# Editing a minibinder against a VRR-NUC domain-containing protein

The target was a VRR-NUC domain-containing protein.

Target sequence: MTEAQFQSAIITLATRLGWMHYHTHDSRRSPAGFPDLVLVHPIKRRTIFRELKAMKGRVSAAQVQWLDALASAGQDAGVWRPDMWAAIVKELSQ

Starting minibinder: QNFSPDEIRLLREQYKMIYKYLNRVARKEAAGEEVNDEEPDTDEGFTEADFERSFRKFLREVQQ

Co-folded model of the target and the binder:
């Protein structure tokens, strides 16, 4: 499963569960390592930041720095891979 | 949360892609092989009955 296929599955589910989404369109002109996906649920008042990876995808040092900084700032930041699908479904449903 | 028939169809298509992929990962791991993420989906080991059971569980989770 490619990262793009994984992203599509997440956005399809998140949208049906009421999440607004933003993803980086052109990473070449964005700060290195900023998370690929931001989800906001306006009714549940939740914001989450997620770096999306294929199963073999590596998390770069810049990506780790951004995720750590966001977490230190009190944000829900992390990495999602396809084998976490059951947990992702629970996160998006709650 | 109630989904329309069109929404259920879209969710089914996306869920089936993930379901087939995760089954391939599990099969490859049992054989001591690595998964190629660019490899196309296959119907190896797929049964409609198992898929429908899994999809119904997924729908219960997301509909509460």

All structures and binding effects here were computed rather than measured, and may be mistaken.

## Mutant 1: Q1I, D37M, E61M

With Q1I, D37M and E61M, the binder was predicted to bind far less readily than the starting design. Its loop residue Asp37 had hydrogen-bonded to the backbones of target Met1 and Met55, while Glu61, on its second helix, lay against target Val89. Binder Gln1 had only grazed the surface. The mutant could not be placed reliably. I would suspect the loss of a polar anchor at position 37, though the edits were not separated.

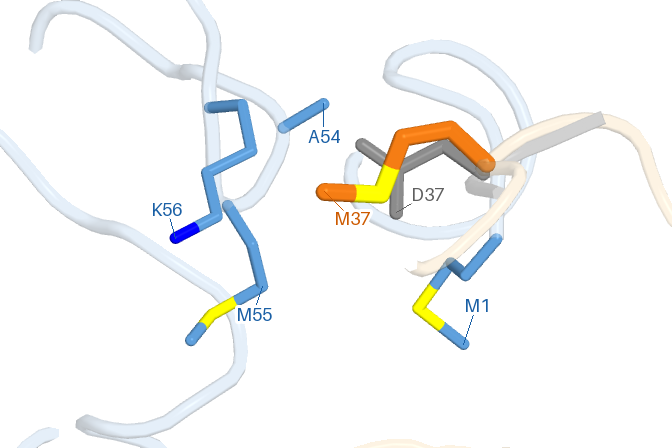
D37M near target Met1 and Met55, with the old side chain in gray, the new one in orange and target residues in blue. In every panel, a dashed line is a polar contact in that particular model; the text counts only contacts that most of the models share.

## Mutant 2: L11R, Q14T

Here was the story with L11R and Q14T: predicted binding was far worse, with no convincing fit to the target. On the binder's first helix, Leu11 had rested against target Leu13 and Arg16, and Gln14 against target Ala9 and Thr12. Arginine probably spoiled a hydrophobic contact while bringing like charges together, and threonine is shorter than glutamine and less comfortable in a helix.

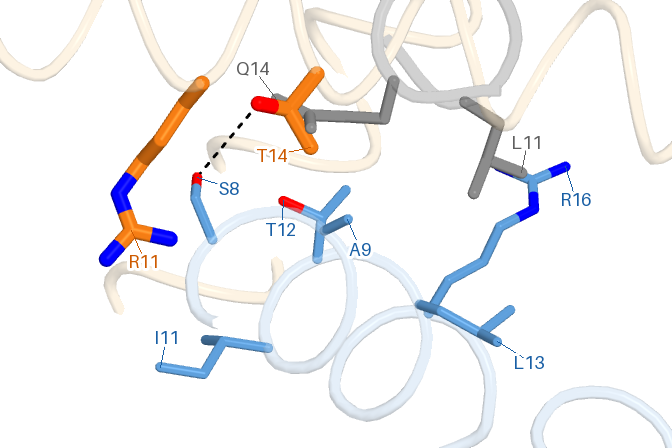
Q14T and L11R beside target Ala9, Thr12, Leu13 and Arg16.

## Mutant 3: Q1F, L11W, V35W

In a word, the prediction for Q1F, L11W and V35W was neutral. Binder Trp11 kept the leucine's partners, Phe1 reached target Ser93, and Trp35 met target Met55 and Lys56, where valine had made no steady contact. Against those gains, binder Phe3 and Glu7 let go of target Arg16. The larger rings seemed to trade one set of contacts for another, and the starting design stayed.

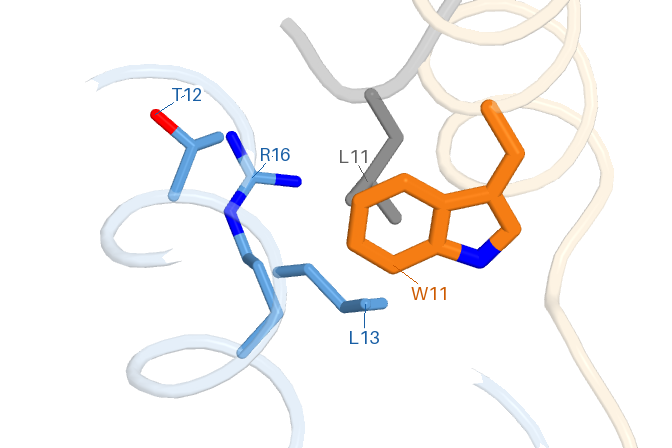
L11W beside target Thr12, Leu13 and Arg16.

## Mutant 4: F3Q, Q14N, R24T

The binder with F3Q, Q14N and R24T was expected to bind less avidly than the best design so far. Its Gln3 still lay against target Arg16, and Asn14 kept target Ala9 while hydrogen-bonding to target Thr12. However, binder position 24 lost a faint touch on target Met1, and binder Glu7 left target Arg16. The new hydrogen bond apparently did not make up for the other changes.

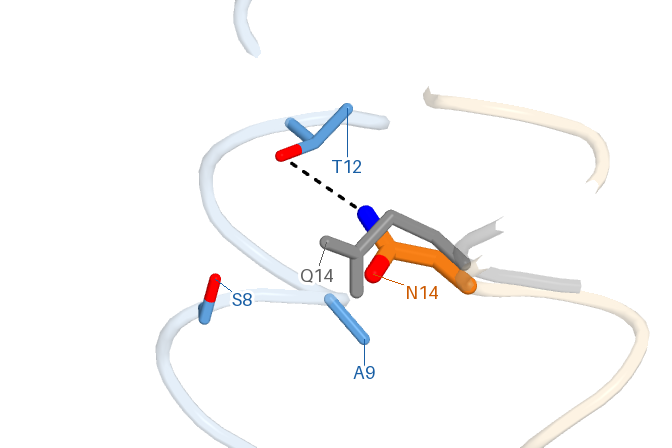
Q14N beside target Ser8, Ala9 and Thr12.

## Mutant 5: L10D, M17Q, V35Q

Carrying L10D, M17Q and V35Q, the binder was modelled as binding far less readily. Its position 10 exchanged packing against target Thr12 for a salt bridge to target Arg16. Binder Met17 had covered target Met1 and Gln5, whereas glutamine only brushed the methionine. Binder Gln35 added a backbone hydrogen bond with target Lys56. My reading is that the new polar links were poor compensation for two hydrophobic side chains on the first helix.

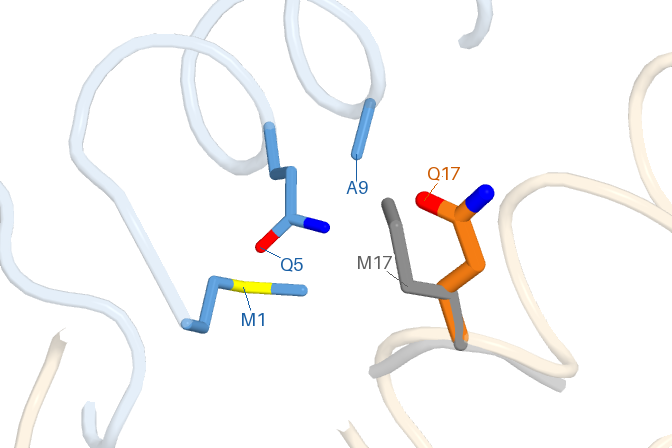
M17Q beside target Met1, Gln5 and Ala9.

## Mutant 6: F3V, I18T, L22Y

The verdict on F3V, I18T and L22Y was far worse predicted binding, and no dependable complex emerged. Binder Ile18 had nestled among target Met1, Ala9 and Trp85, with Leu22 against target Asp83 and Phe3 against target Arg16. Threonine may have underfilled that hydrophobic patch, or tyrosine may have crowded its neighbours, but no single edit could be blamed.

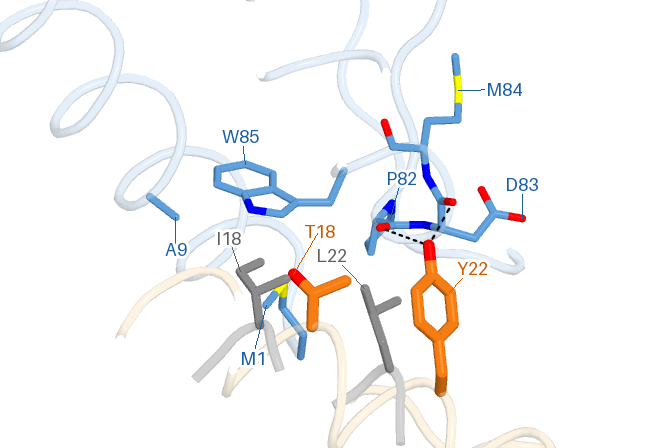
L22Y and I18T near target Met1, Ala9, Asp83 and Trp85.

## Mutant 7: V35E, N36Y

If I had to sum up the prediction for V35E and N36Y, it would be worse. Neither binder loop position had held a steady contact before. Afterwards Glu35 only skimmed target Lys56, despite their opposite charges, and Tyr36 found no partner. Neighbouring binder Asp37 lost its packing against target Met1, so the edits may have disturbed the loop.

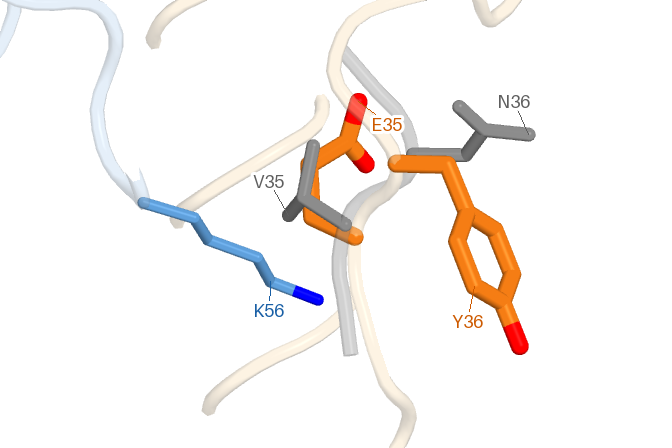
V35E and N36Y near target Lys56.

## Mutant 8: Y15F, I18Q

The binder with Y15F and I18Q was expected to bind more avidly, and it became the best design so far. Its Phe15 lacked the tyrosine's slight touch on target Trp85, while Gln18 kept target Met1 and Trp85 but lost Ala9. Those local changes did not explain the gain.

The whole binder shifted, though. Its Phe3, Glu7 and Leu11 all left target Arg16, with Phe3 now meeting target Ser93, Glu7 meeting target Leu17, and Leu10 gaining target Leu13. This new seating may have been what helped. Both edits were carried forward.

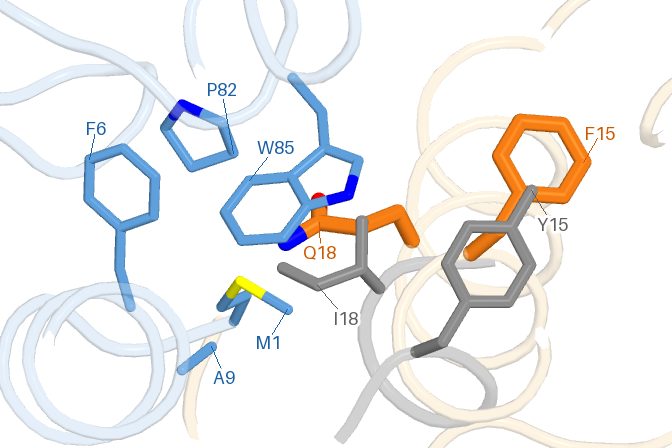
I18Q and Y15F near target Met1, Ala9, Pro82 and Trp85.

## Mutant 9: E7L, Q18I, E48Q

Given E7L, Q18I and E48Q, the binder was predicted to bind more readily still, and this mutant became the best design so far. The restored binder Ile18 sat against target Met1, Pro82 and Trp85, a nonpolar cluster that should suit it. Binder Leu7 lightly touched target Leu13, Arg16 and Leu17, where glutamate had leaned on Leu17, and binder position 48 stayed out of contact.

Elsewhere, binder Tyr21 gained a hydrogen bond to the backbone of target Met55, Leu22 met that same methionine, and Met17 met target Met1, although binder Asp37 lost some of its hold on Met1. Better hydrophobic packing seemed a plausible cause, without credit going to any one edit.

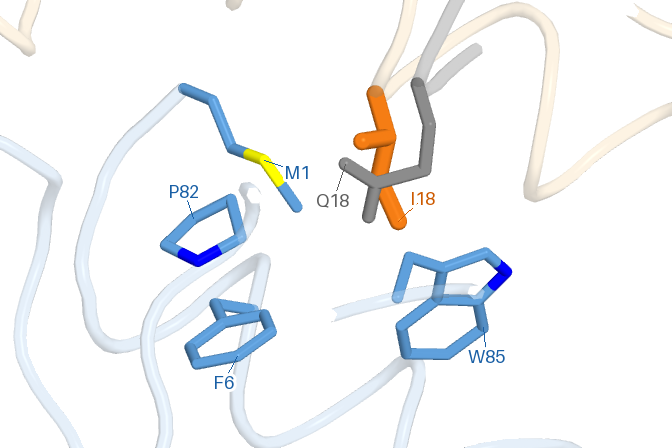
Q18I among target Met1, Phe6, Pro82 and Trp85.

## Mutant 10: L7I, Q48E, E52D

As for L7I, Q48E and E52D, predicted binding was about the same, and the edits were not kept. Binder Ile7 settled against target Arg16 in place of the leucine's several light touches. Positions 48 and 52 on the binder's second helix had no lasting contact before or after, which fitted the lack of effect.

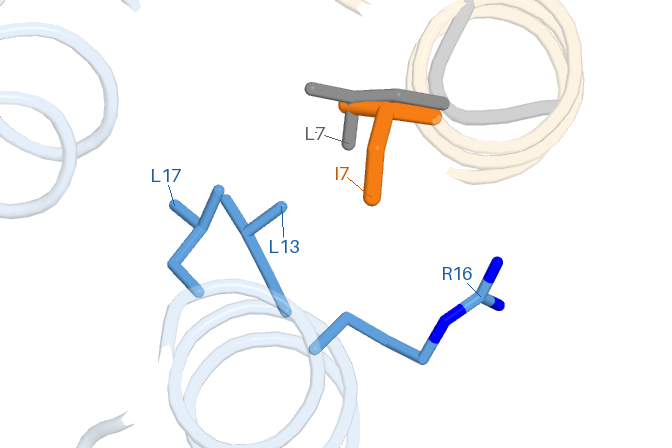
L7I beside target Leu13, Arg16 and Leu17.

## Mutant 11: L7E, R12K, D50A

Put briefly, the computed result for L7E, R12K and D50A was far worse. Binder Glu7 formed a salt bridge with target Arg16, while positions 12 and 50 remained off the interface. The binder shifted, its Phe3 and Leu11 returning to target Arg16 and giving up target Ser93 and Val89, and its Leu10 leaving target Leu13.

The salt bridge may have drawn the binder back towards its starting position. Still, mutant 8 had reached the newer seating with Glu7 in place, so the other edits or the surrounding sequence probably mattered too.

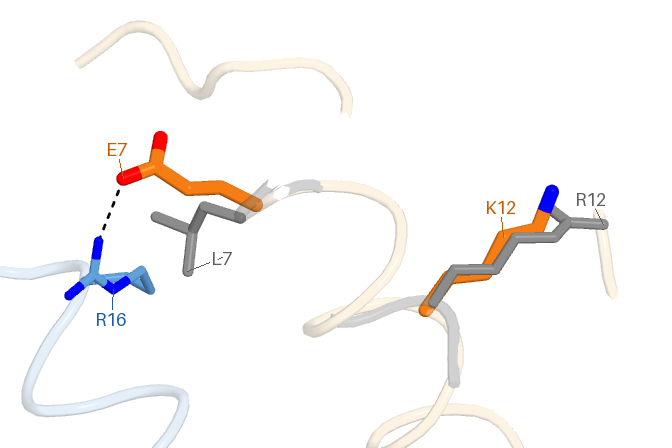
L7E and R12K with target Arg16, the old binder laid onto the new pose.

## Mutant 12: E29D, D37T, V62M

The binder with E29D, D37T and V62M was expected to bind less avidly than the best design so far. Its shorter Asp29 kept the salt bridge to target Lys56 but lost the glutamate's packing there. Binder Thr37 lacked the backbone-to-backbone hydrogen bond that aspartate had made with target Met1. Binder Met62 added target Lys90 to Ala86 and Val89, but that extra reach apparently did not offset the losses.

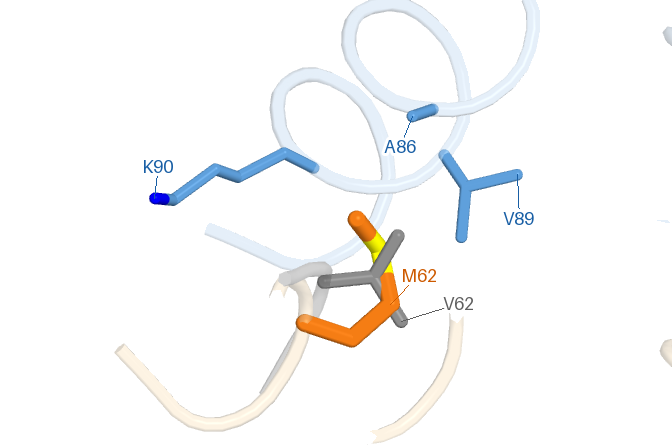
V62M beside target Ala86, Val89 and Lys90.

## Mutant 13: L7I, E52D

With L7I and E52D, the binder was predicted to bind much as before, and neither edit was retained. Its Ile7 again rested on target Arg16, and Asp52 had no partner. This mutant differed from mutant 10 only in keeping Gln48, so the charge at that binder position seemed to matter little.

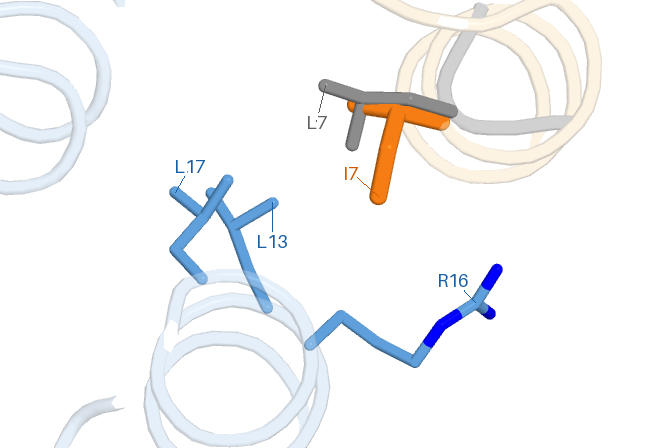
L7I near target Leu13, Arg16 and Leu17.

## Mutant 14: L10A, F58R

Here was how L10A and F58R came out: far worse in predicted binding, with no trustworthy placement. Binder Leu10 had lain against target Thr12 and Leu13, and Phe58 across target Trp85, Ala86 and Val89. Alanine would remove most of the first contact, and arginine would push a charge into the second, so both helices probably lost hydrophobic support at once.

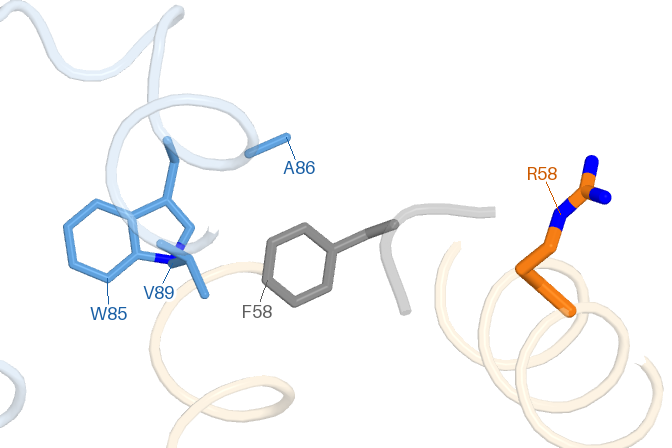
F58R near target Trp85, Ala86 and Val89, with the mutant laid onto the earlier design's pose.

## Mutant 15: L7F, D37Y

Two words summed up the prediction for L7F and D37Y: far worse. Binder Leu7 had made only glancing contacts, while Asp37 had paired its backbone with that of target Met1. No reliable complex was available to show what the rings did. A backbone bond needs no particular side chain, but aspartate may have shaped the loop for it, which would also fit the results with methionine and threonine there.

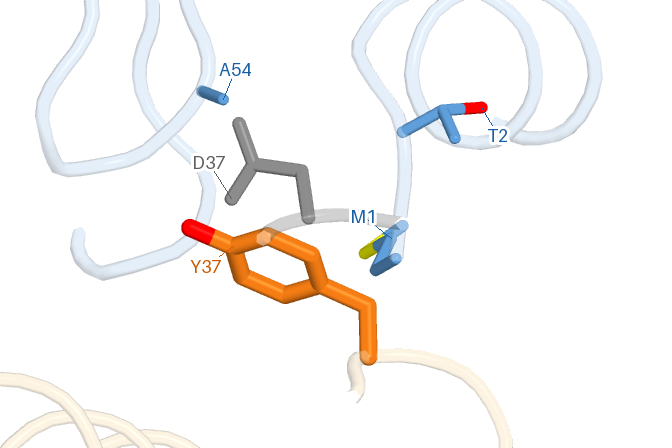
D37Y near target Met1, Thr2 and Ala54, with the mutant overlaid on the earlier design's pose.

## Mutant 16: D6S, E29R, E39R

The binder with D6S, E29R and E39R was expected to bind far less avidly, and its position on the target was left uncertain. Its Asp6 and Glu39 had merely brushed target Arg16 and Met1, respectively, but Glu29 had formed a salt bridge with target Lys56. Turning that attraction into repulsion seemed the likeliest problem, though the larger overall change in charge could have contributed.

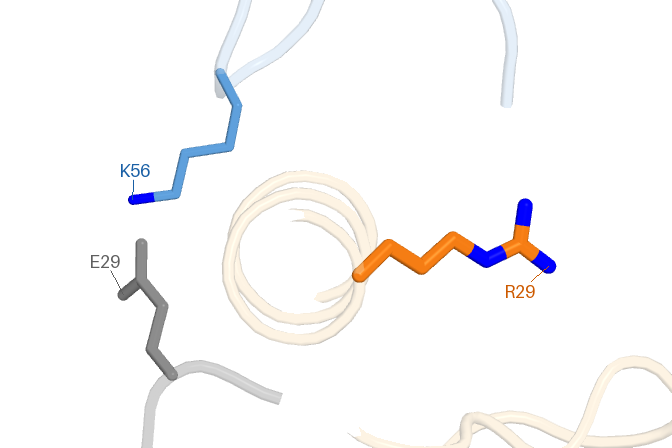
E29R near target Lys56, with the mutant laid onto the earlier design's pose.

## Mutant 17: D6F, L7P, F58P

Once D6F, L7P and F58P were in, the binder was predicted to bind far less readily, with no credible bound arrangement. Its Asp6 and Leu7 had been peripheral, whereas Phe58 had covered target Trp85, Ala86 and Val89. Proline cannot donate a backbone hydrogen bond, so one in each helix may have damaged the fold, in addition to removing the aromatic contact.

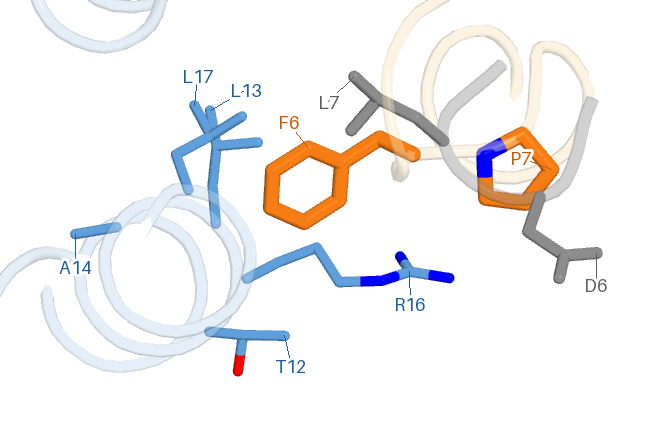
D6F and L7P near target Leu13, Arg16 and Leu17, with the mutant overlaid on the earlier design's pose.

## Mutant 18: D6G, F15W

The upshot of D6G and F15W was about the same predicted binding, so they were not kept. Binder Gly6 grazed target Arg16 just as aspartate had. Binder Trp15 made fuller contact with target Trp85 than phenylalanine did. Either that contact added little, or the flexibility of glycine in a helix cancelled it.

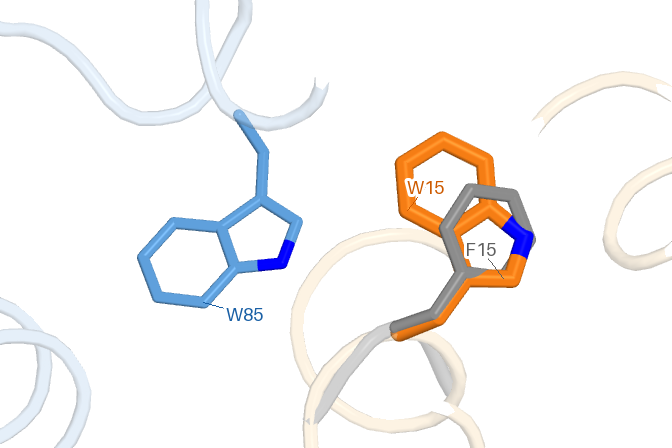
F15W beside target Trp85.

## The best design and what the target wants

The overall best was mutant 9, which differed from the start by E7L, Y15F and E48Q. It was predicted to bind far better than the starting design, with a confidently modelled interface.

Final sequence: QNFSPDLIRLLREQFKMIYKYLNRVARKEAAGEEVNDEEPDTDEGFTQADFERSFRKFLREVQQ

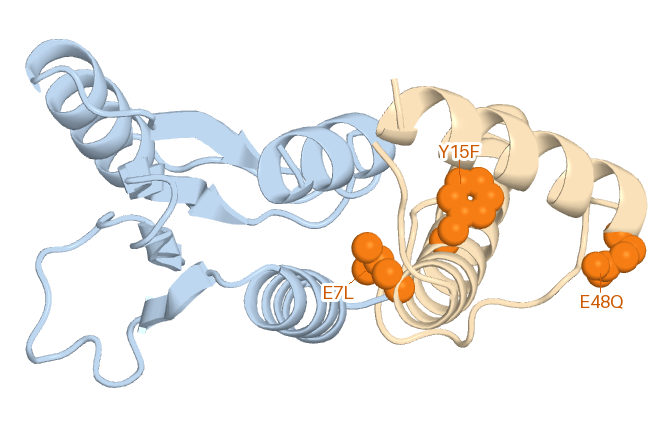
The whole final complex, with the target in pale blue, the binder in pale orange and the side chains that differ from the start as orange spheres.

The predictions favored a largely hydrophobic face along the binder's first helix. Leu10 and Leu11 met target Leu13, while Met17, Ile18, Tyr21, Leu22 and Val25 covered the surface formed by target Met1, Met55, Pro82 and Trp85. On the second helix, aromatic Phe58 and aliphatic Val62 covered target Ala86 and Val89. At the binder's edge, leucine or isoleucine served at position 7, and phenylalanine or tryptophan at position 15.

They also favored keeping a few polar anchors on the binder: Gln14 and Tyr21 hydrogen-bonding to the backbones of target Ala9 and Met55, Glu29 pairing with target Lys56, and Asp37 lying backbone to backbone with target Met1.

Because the edits came in groups, the cautions are inferences. The predictions argued against shrinking or charging the hydrophobic face, reversing the charge at binder position 29, replacing binder Asp37, and putting proline in the helices. Both mutants that gained a salt bridge to target Arg16 fared far worse, and extra aromatic bulk at the rim brought no predicted gain.